The target is an adenylate cyclase from Eubacteriales, or possibly one domain of it. The site is made mostly of loops, with a strand and helical residues alongside, and it mixes hydrophobic side chains with charged ones.

Target sequence: MEIERKYLITQPPAGYSSHPYHFIEQGYLSTEPVVRVRREDDVFYLTYKSKGLLEREEYNLPLTRESYEHLIKKADGHILTKRRYLIPLEDSGHLTIELDVFEGRFKGLVLAEVEFPEREEAERFIPPSWFGEDVTFSGDYQNSRLSRLP

The starting binder was a 125-residue nanobody: QVQLVETGGGLVQPGGSLRLSCTASWFVIQFLWLNWVRQAPGKGLEWLSGINQKGTTKYYADSVKGRFTISRDNAKNTLYLQMNSLQPDDTAVYFCAKSIPYGPELKEKSDGGIWGQGTQVTVSS

Backbone model:
Amino acid sequence: MEIERKYLITQPPAGYSSHPYHFIEQGYLSTEPVVRVRREDDVFYLTYKSKGLLEREEYNLPLTRESYEHLIKKADGHILTKRRYLIPLEDSGHLTIELDVFEGRFKGLVLAEVEFPEREEAERFIPPSWFGEDVTFSGDYQNSRLSRLP
Amino acid sequence: QVQLVETGGGLVQPGGSLRLSCTASWFVIQFLWLNWVRQAPGKGLEWLSGINQKGTTKYYADSVKGRFTISRDNAKNTLYLQMNSLQPDDTAVYFCAKSIPYGPELKEKSDGGIWGQGTQVTVSS
């Protein structure tokens, strides 16, 4: 089960880009339910996600490079690329901010995601002051929706 | 290649009006806070106006408030600036940008921003 909150970021903090990051490339074979193939640096996997906004079932299956390259050509919509910076949430001790800096078609878009071990923690979460609009429940900022935009 | 392109500049008489357009190519603007900025000859950058991603919140510098109107059409991937009651001191190169920092604290182009090449506006008799 994946439990996450998502925020639009207009001014990321100075020095964000000095944190470790993963290069992510991904495409969607289906958006309802989500069936996604993703490259994260040199690791490849297929993801299933159930319906939901705050909380979704998630299953990840490893792919070889060859199978990823085959499957990504079958993706519907746009292939998304982004850099995901990993920024510790200083007060939590266990939470990490995934700061997604989009490239290509969505250049300029920056989203922060925080994944939680339990729903109650997600519901009581108070974001850092530099987080912008909470877009968790809008649906418009899901990567699957972005992949289908014109 | 990702770019913003400004159009609509030109020569206009004092008191006149112009409408600037800024069209994005190879990327979408619908999720971005965007700005208009100008640079007069021999001067630094002056932030003029900003608009949020949905077009529901708009900001203006005092120097242009009441004369300039920012708007956007996300379906056309385009940002606009309607400029009325133009005066000679409005003469400048006008840029659209997604910039860091945002708003009145903007003093120079940022490395993390997306900037157009600019369009010249000249107000003279």
């Amino acid at each position: 089960m994946e439990i996450e909150r998502k925020y639009l970021i207009t001014q990321p903090p100075a020095g964000y880009s000095s944190h470790p990051y993963h290069f992510i490339e991904q495409g969607y074979l289906s958006t309802e339910p989500v069936v996604r193939v993703r490259r994260e640096d040199d690791v490849f996997y297929l993801t299933y996600k159930s319906k939901g906004l705050l909380e979704r079932e998630e299953y990840n299956l490893p792919l070889t490079r060859e199978s990823y390259e085959h499957l990504i050509k079958k993706a519907d919509g746009h292939i998304l690329t982004k850099r995901r910076y990993l920024i510790p949430l200083e007060d939590s001790g266990h939470l990490t901010i995934e700061l997604d800096v989009f490239e290509g078609r969505f250049k300029g878009l920056v989203l922060a995601e925080v994944e939680f071990p339990e729903r109650e923690e997600a519901e009581r979460f108070i974001p850092p002051s530099w987080f912008g609009e909470d877009v968790t429940f809008s649906g418009d900022y899901q990567n699957s929706r972005l992949s289908r935009l014109p | 290649q990702v770019q913003l392109v400004e159009t609509g500049g030109g020569l206009v008489q004092p008191g006149g009006s112009l409408r600037l357009s800024c069209t994005a190519s190879w990327f979408v603007i619908q999720f971005l806070w965007l700005n208009w900025v100008r640079q007069a000859p021999g001067k630094g950058l002056e932030w003029l106006s900003g608009i949020n991603q949905k077009g529901t919140t708009k900001y203006y510098a005092d120097s242009v408030k009441g004369r300039f109107t920012i708007s956007r059409d996300n379906a056309k991937n385009t940002l606009y600036l309607q400029m009325n009651s133009l005066q000679p001191d409005d003469t400048a190169v006008y840029f659209c940008a997604k910039s860091i920092p945002y708003g009145p604290e903007l003093k120079e182009k940022s490395d993390g921003g997306i900037w157009g090449q600019g369009t010249q506006v000249t107000v003279s008799s």

Residues are numbered sequentially along each chain, with no antibody scheme. All structures and outcomes here were computed, and none has been tested by experiment. Each trial was built on the best design so far, called the parent, and compared with it.

The first trial made the edit P101S in the binder's CDR3, and it came out behind in the prediction. Pro101 had only grazed the target's Gln11, and the serine variant could not be placed reliably. Proline restricts the backbone, so its value may lie in shaping the loop. The starting design remained the parent.

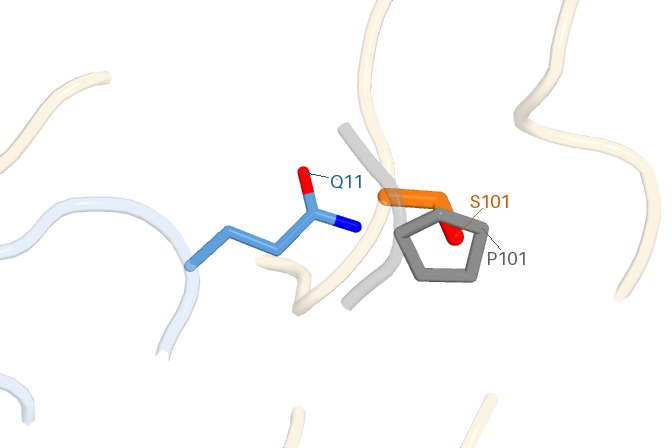
P101S beside the target's Gln11, with the old side chain in gray, the new one in orange and target residues in blue. Throughout, dashed lines are the polar contacts of just the one model drawn; the description keeps to bonds found in a majority of the models.

Next door, I100M also gave a predicted loss and was dropped. Ile100 had rested against the target's Pro12, while methionine yielded no dependable model of the complex. Both are hydrophobic, so the longer, more flexible chain may have suited this spot less well than a compact, branched one.

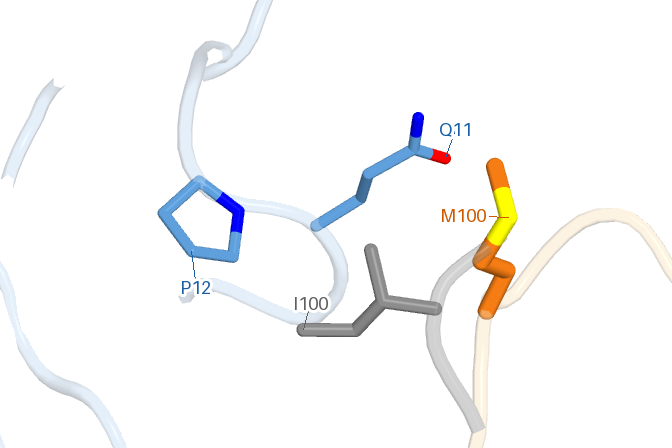
I100M with the target's Gln11 and Pro12.

In CDR1, F31S was expected to reduce affinity sharply. Phe31 had nestled among the target's Phe106, Leu109, Tyr141, Leu146 and Leu149, a cluster of aromatic and aliphatic side chains. The variant's position was uncertain, but a small, polar serine would probably leave most of that hydrophobic patch uncovered.

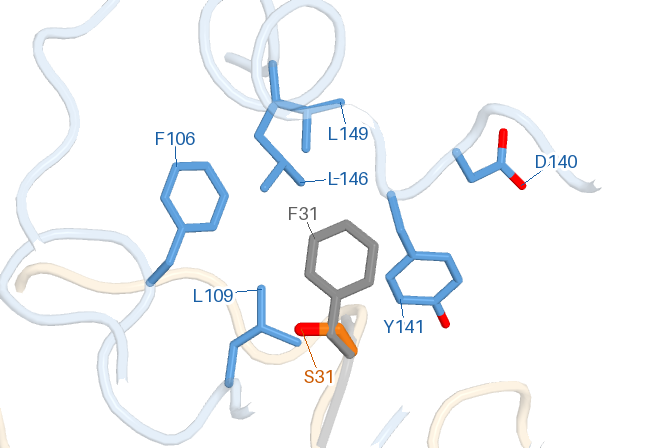
F31S laid onto the parent's pose, among the target's Phe106, Leu109, Tyr141, Leu146 and Leu149.

The CDR2 edit Q53H came out ahead in the prediction. Gln53 had made a hydrogen bond to the target's Glu133. Histidine kept that bond, added one to the target's Tyr141 and leaned against its Leu8. A ring offering both polar nitrogens and a flat face plausibly suited this mixed surface, and the variant became the parent.

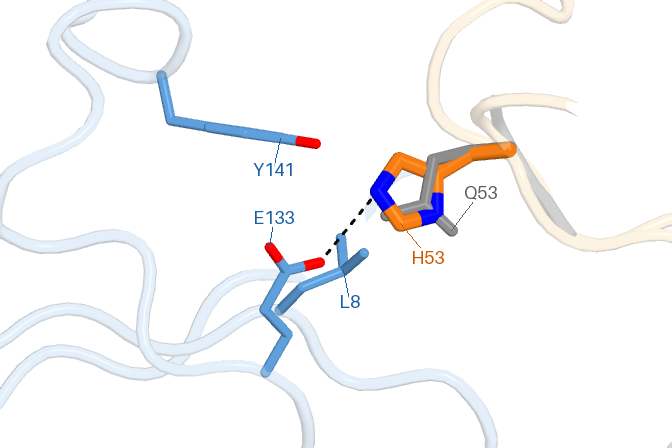
Q53H with the target's Leu8, Glu133 and Tyr141.

Back in CDR1, F27D was far inferior by the score. Phe27 had lain against the target's Arg105, and with aspartate the prediction found no convincing arrangement. An acid might seem a natural partner for arginine, but arginine also has a flat head and a hydrocarbon stem. Covering those with a ring apparently mattered more than offering an opposite charge.

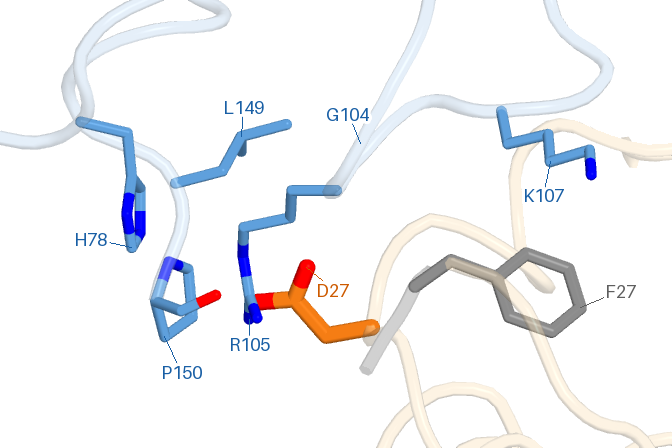
F27D laid onto the parent's pose, near target residues including Gly104, Arg105 and Lys107.

F31D brought a large predicted loss. It removed the ring from the target's hydrophobic patch around Phe106 and Leu109, and no trustworthy new contacts could be assigned. Burying a charge there would be costly, although the earlier serine result suggests that losing the large nonpolar side chain was damaging enough.

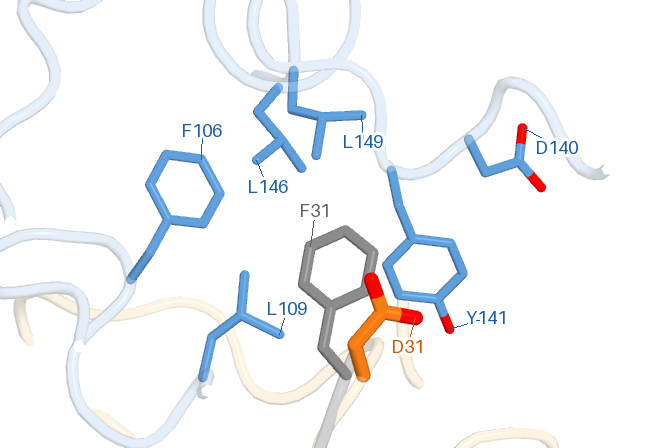
F31D laid onto the parent's pose, with the target's Phe106, Leu109, Asp140, Tyr141, Leu146 and Leu149.

The next trial combined V28P, F31L and Y102R, and it fell far behind in the prediction. Val28 had touched the target's Arg105 and Phe106 and formed a backbone-to-backbone hydrogen bond with Arg105. Phe31 had filled the hydrophobic patch, while Tyr102 only brushed the target's Gln11. Proline lacks a backbone NH, leucine is smaller than phenylalanine, and arginine trades a ring for a charge. Any of these could have hurt, and with the complex unresolved, none could be singled out.

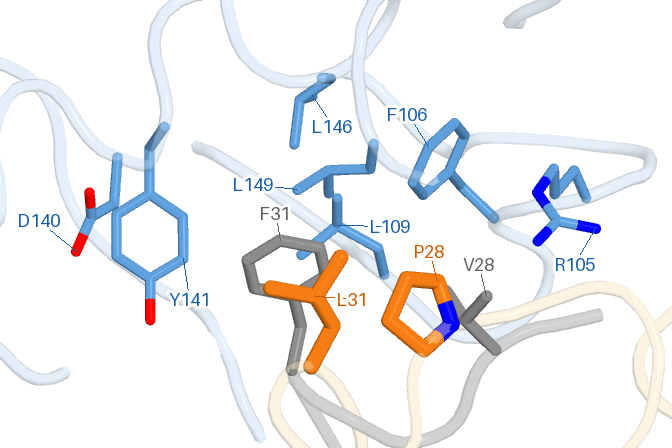
F31L and V28P laid onto the parent's pose, with target residues including Arg105, Phe106, Leu109 and Tyr141.

Y102N, made alone, was expected to reduce affinity greatly. The asparagine variant had no well-defined placement, and tyrosine's faint contact with the target's Gln11 hardly explains so large an effect. One possibility is that the aromatic ring helped support the shape of CDR3.

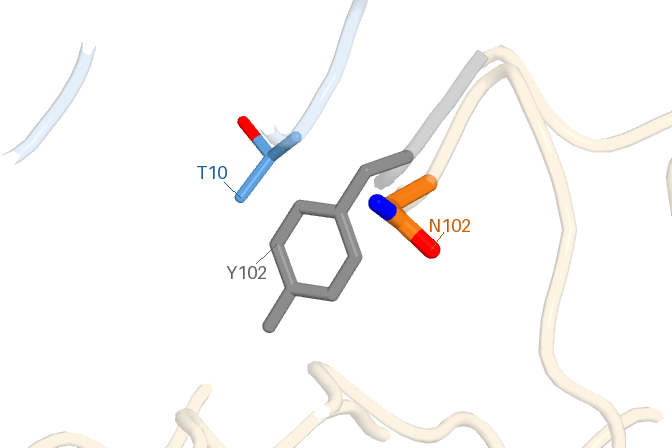
Y102N near the target's Thr10.

With P101E, the design was much inferior by the score. As with serine, a proline that scarcely met the target's Gln11 gave way to a residue that could not be confidently positioned. Two different replacements faring poorly pointed toward a role for proline's rigidity. The Q53H variant was still the parent.

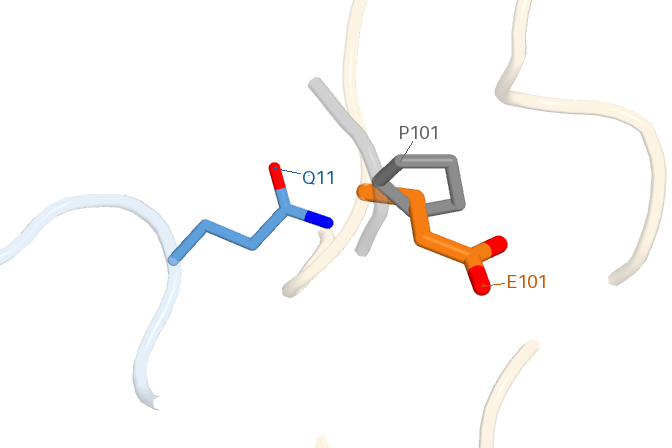
P101E beside the target's Gln11.

Farther along CDR3, G112D produced a predicted gain and was carried forward. Gly112 had made no consistent contact, whereas aspartate just reached the target's Tyr16. The binder's Ile100 also settled back against the target's Pro12. Since the new direct contact was so light, the benefit may have come from replacing a flexible glycine and steadying the loop.

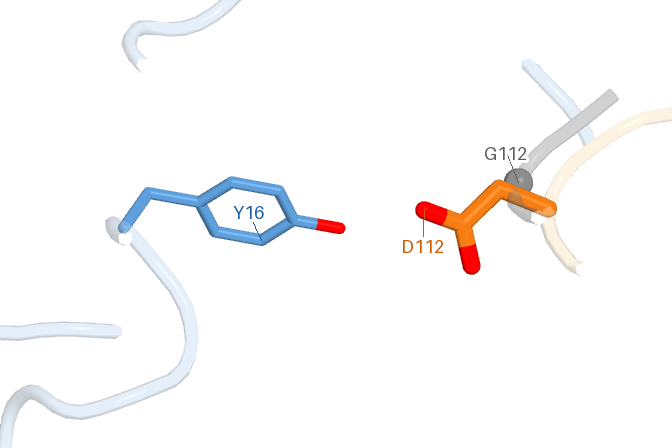
G112D with the target's Tyr16.

H53N left the prediction essentially unchanged. In this parent, His53 lay against the target's Leu8 and hydrogen-bonded to its Glu133, while asparagine bonded to its Tyr141 instead. The position seemed able to exchange one polar partner for another. With no advantage to the swap, histidine stayed.

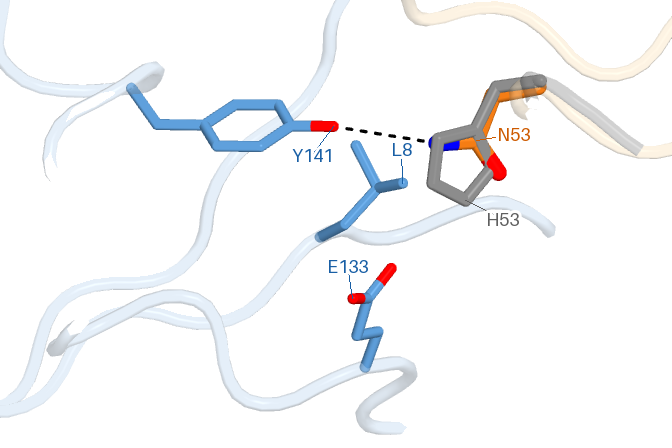
H53N with the target's Leu8, Glu133 and Tyr141.

At the end of CDR3, I114L came out behind in the prediction and was set aside. Ile114 had sat against the target's Lys107, which leucine only skimmed. The two side chains are the same size, so moving the branch point probably spoiled the fit along the lysine's hydrocarbon stem.

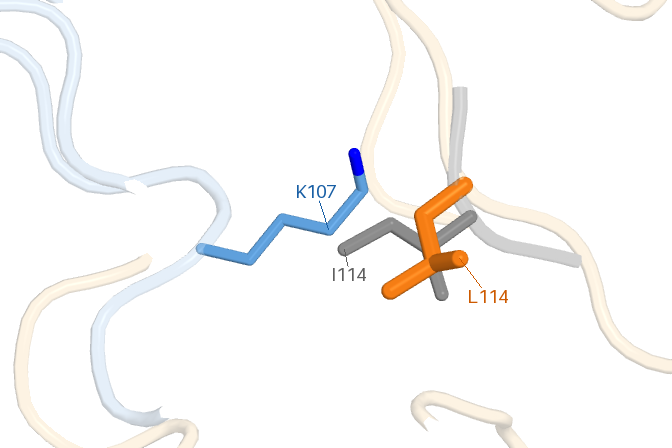
I114L beside the target's Lys107.

Y102F was expected to enhance affinity, and it joined the parent. Both residues made a backbone hydrogen bond to the target's Gln11, and elsewhere the binder's Leu32 gained contact with the target's Leu109. The unchanged local bond does not explain the gain. Taken with Y102N, the result suggests that the ring was useful and its hydroxyl dispensable.

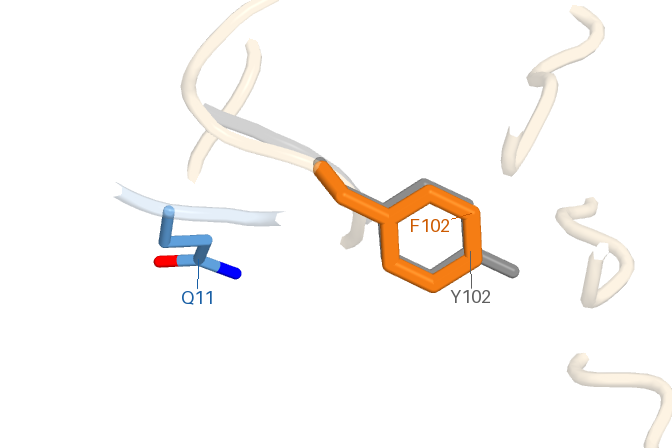
Y102F beside the target's Gln11.

H53Q, I100V and G113D were then made together, and the combination was superior by the score. Back as glutamine, residue 53 kept its contacts with the target's Leu8 and Glu133 but lost the hydrogen bond that histidine made to Tyr141 in this parent. Val100 lightly touched the target's Thr10, Gln11 and Pro12, where isoleucine had pressed on Pro12. Residue 113 had no lasting target contact before or after. These contacts do not account for the gain, and no single edit can take the credit. All three were kept.

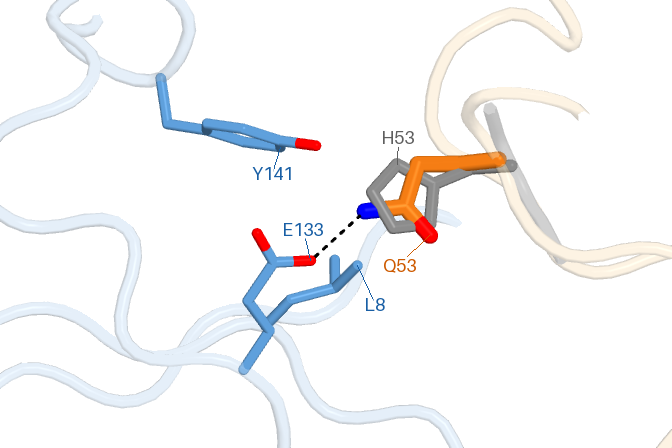
H53Q with the target's Leu8, Glu133 and Tyr141.

In CDR1, L32I resulted in a predicted loss. Leu32 had rested on the target's Gly108, and isoleucine reached both Gly108 and Leu109. The binder also gained a hydrogen bond from Gln53 to the target's Tyr141, and its Val100 and Pro101 closed onto the target's Pro12 and Gln11, respectively. The added contacts leave the loss unexplained, though branching nearer the backbone may have strained CDR1. Leucine was retained.

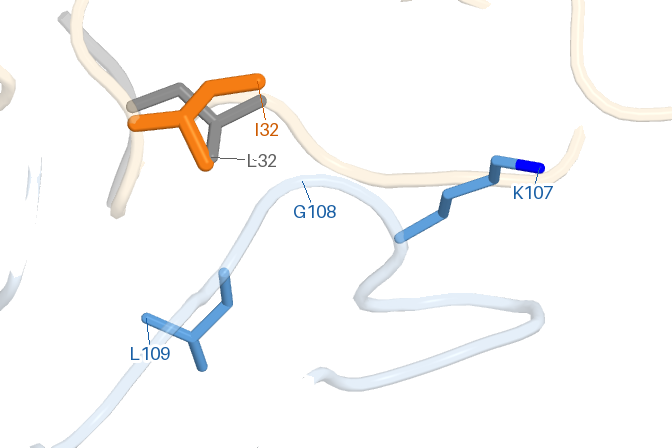
L32I with the target's Lys107, Gly108 and Leu109.

The best design overall was therefore the one from the H53Q, I100V and G113D trial. It differed from the start by I100V, Y102F, G112D and G113D, with residue 53 restored to glutamine. It came out far ahead of the start in the prediction, and its interface was modeled with confidence.

Final sequence: QVQLVETGGGLVQPGGSLRLSCTASWFVIQFLWLNWVRQAPGKGLEWLSGINQKGTTKYYADSVKGRFTISRDNAKNTLYLQMNSLQPDDTAVYFCAKSVPFGPELKEKSDDDIWGQGTQVTVSS

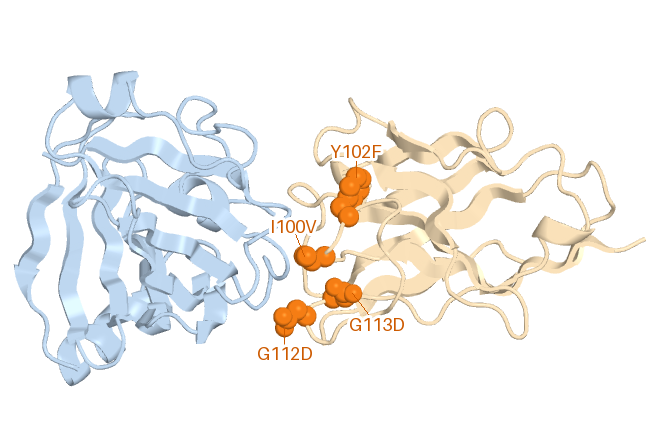
The final complex, with the target in pale blue, the binder in pale orange and side chains that differ from the start as orange spheres.

Against this target, the predictions favor a binder anchored by aromatic residues in CDR1, with Phe31 in the target's patch of Phe106, Leu109, Tyr141, Leu146 and Leu149, and Phe27 against its Arg105. The binder's Val28 adds a backbone hydrogen bond to that arginine. Shape appears to matter nearby, with leucine preferred at binder position 32 over the target's Gly108, and isoleucine at 114 against its Lys107. Binder position 53 accepts several neutral hydrogen-bonding side chains facing the target's Glu133 and Tyr141. In the final model, the binder's Lys54 formed a salt bridge with Glu133, and its Val2, Trp33 and Lys98 supplied further packing, though none of these was varied.

In CDR3, the predictions favor a compact, branched residue at 100, proline at 101, phenylalanine at 102 and aspartate at 112, with Val100 and Asp113 supported only as part of a combination. They argue against small polar or acidic replacements for the binder's rings at 27, 31 and 102, and against giving up Pro101, however little of the target it seems to touch.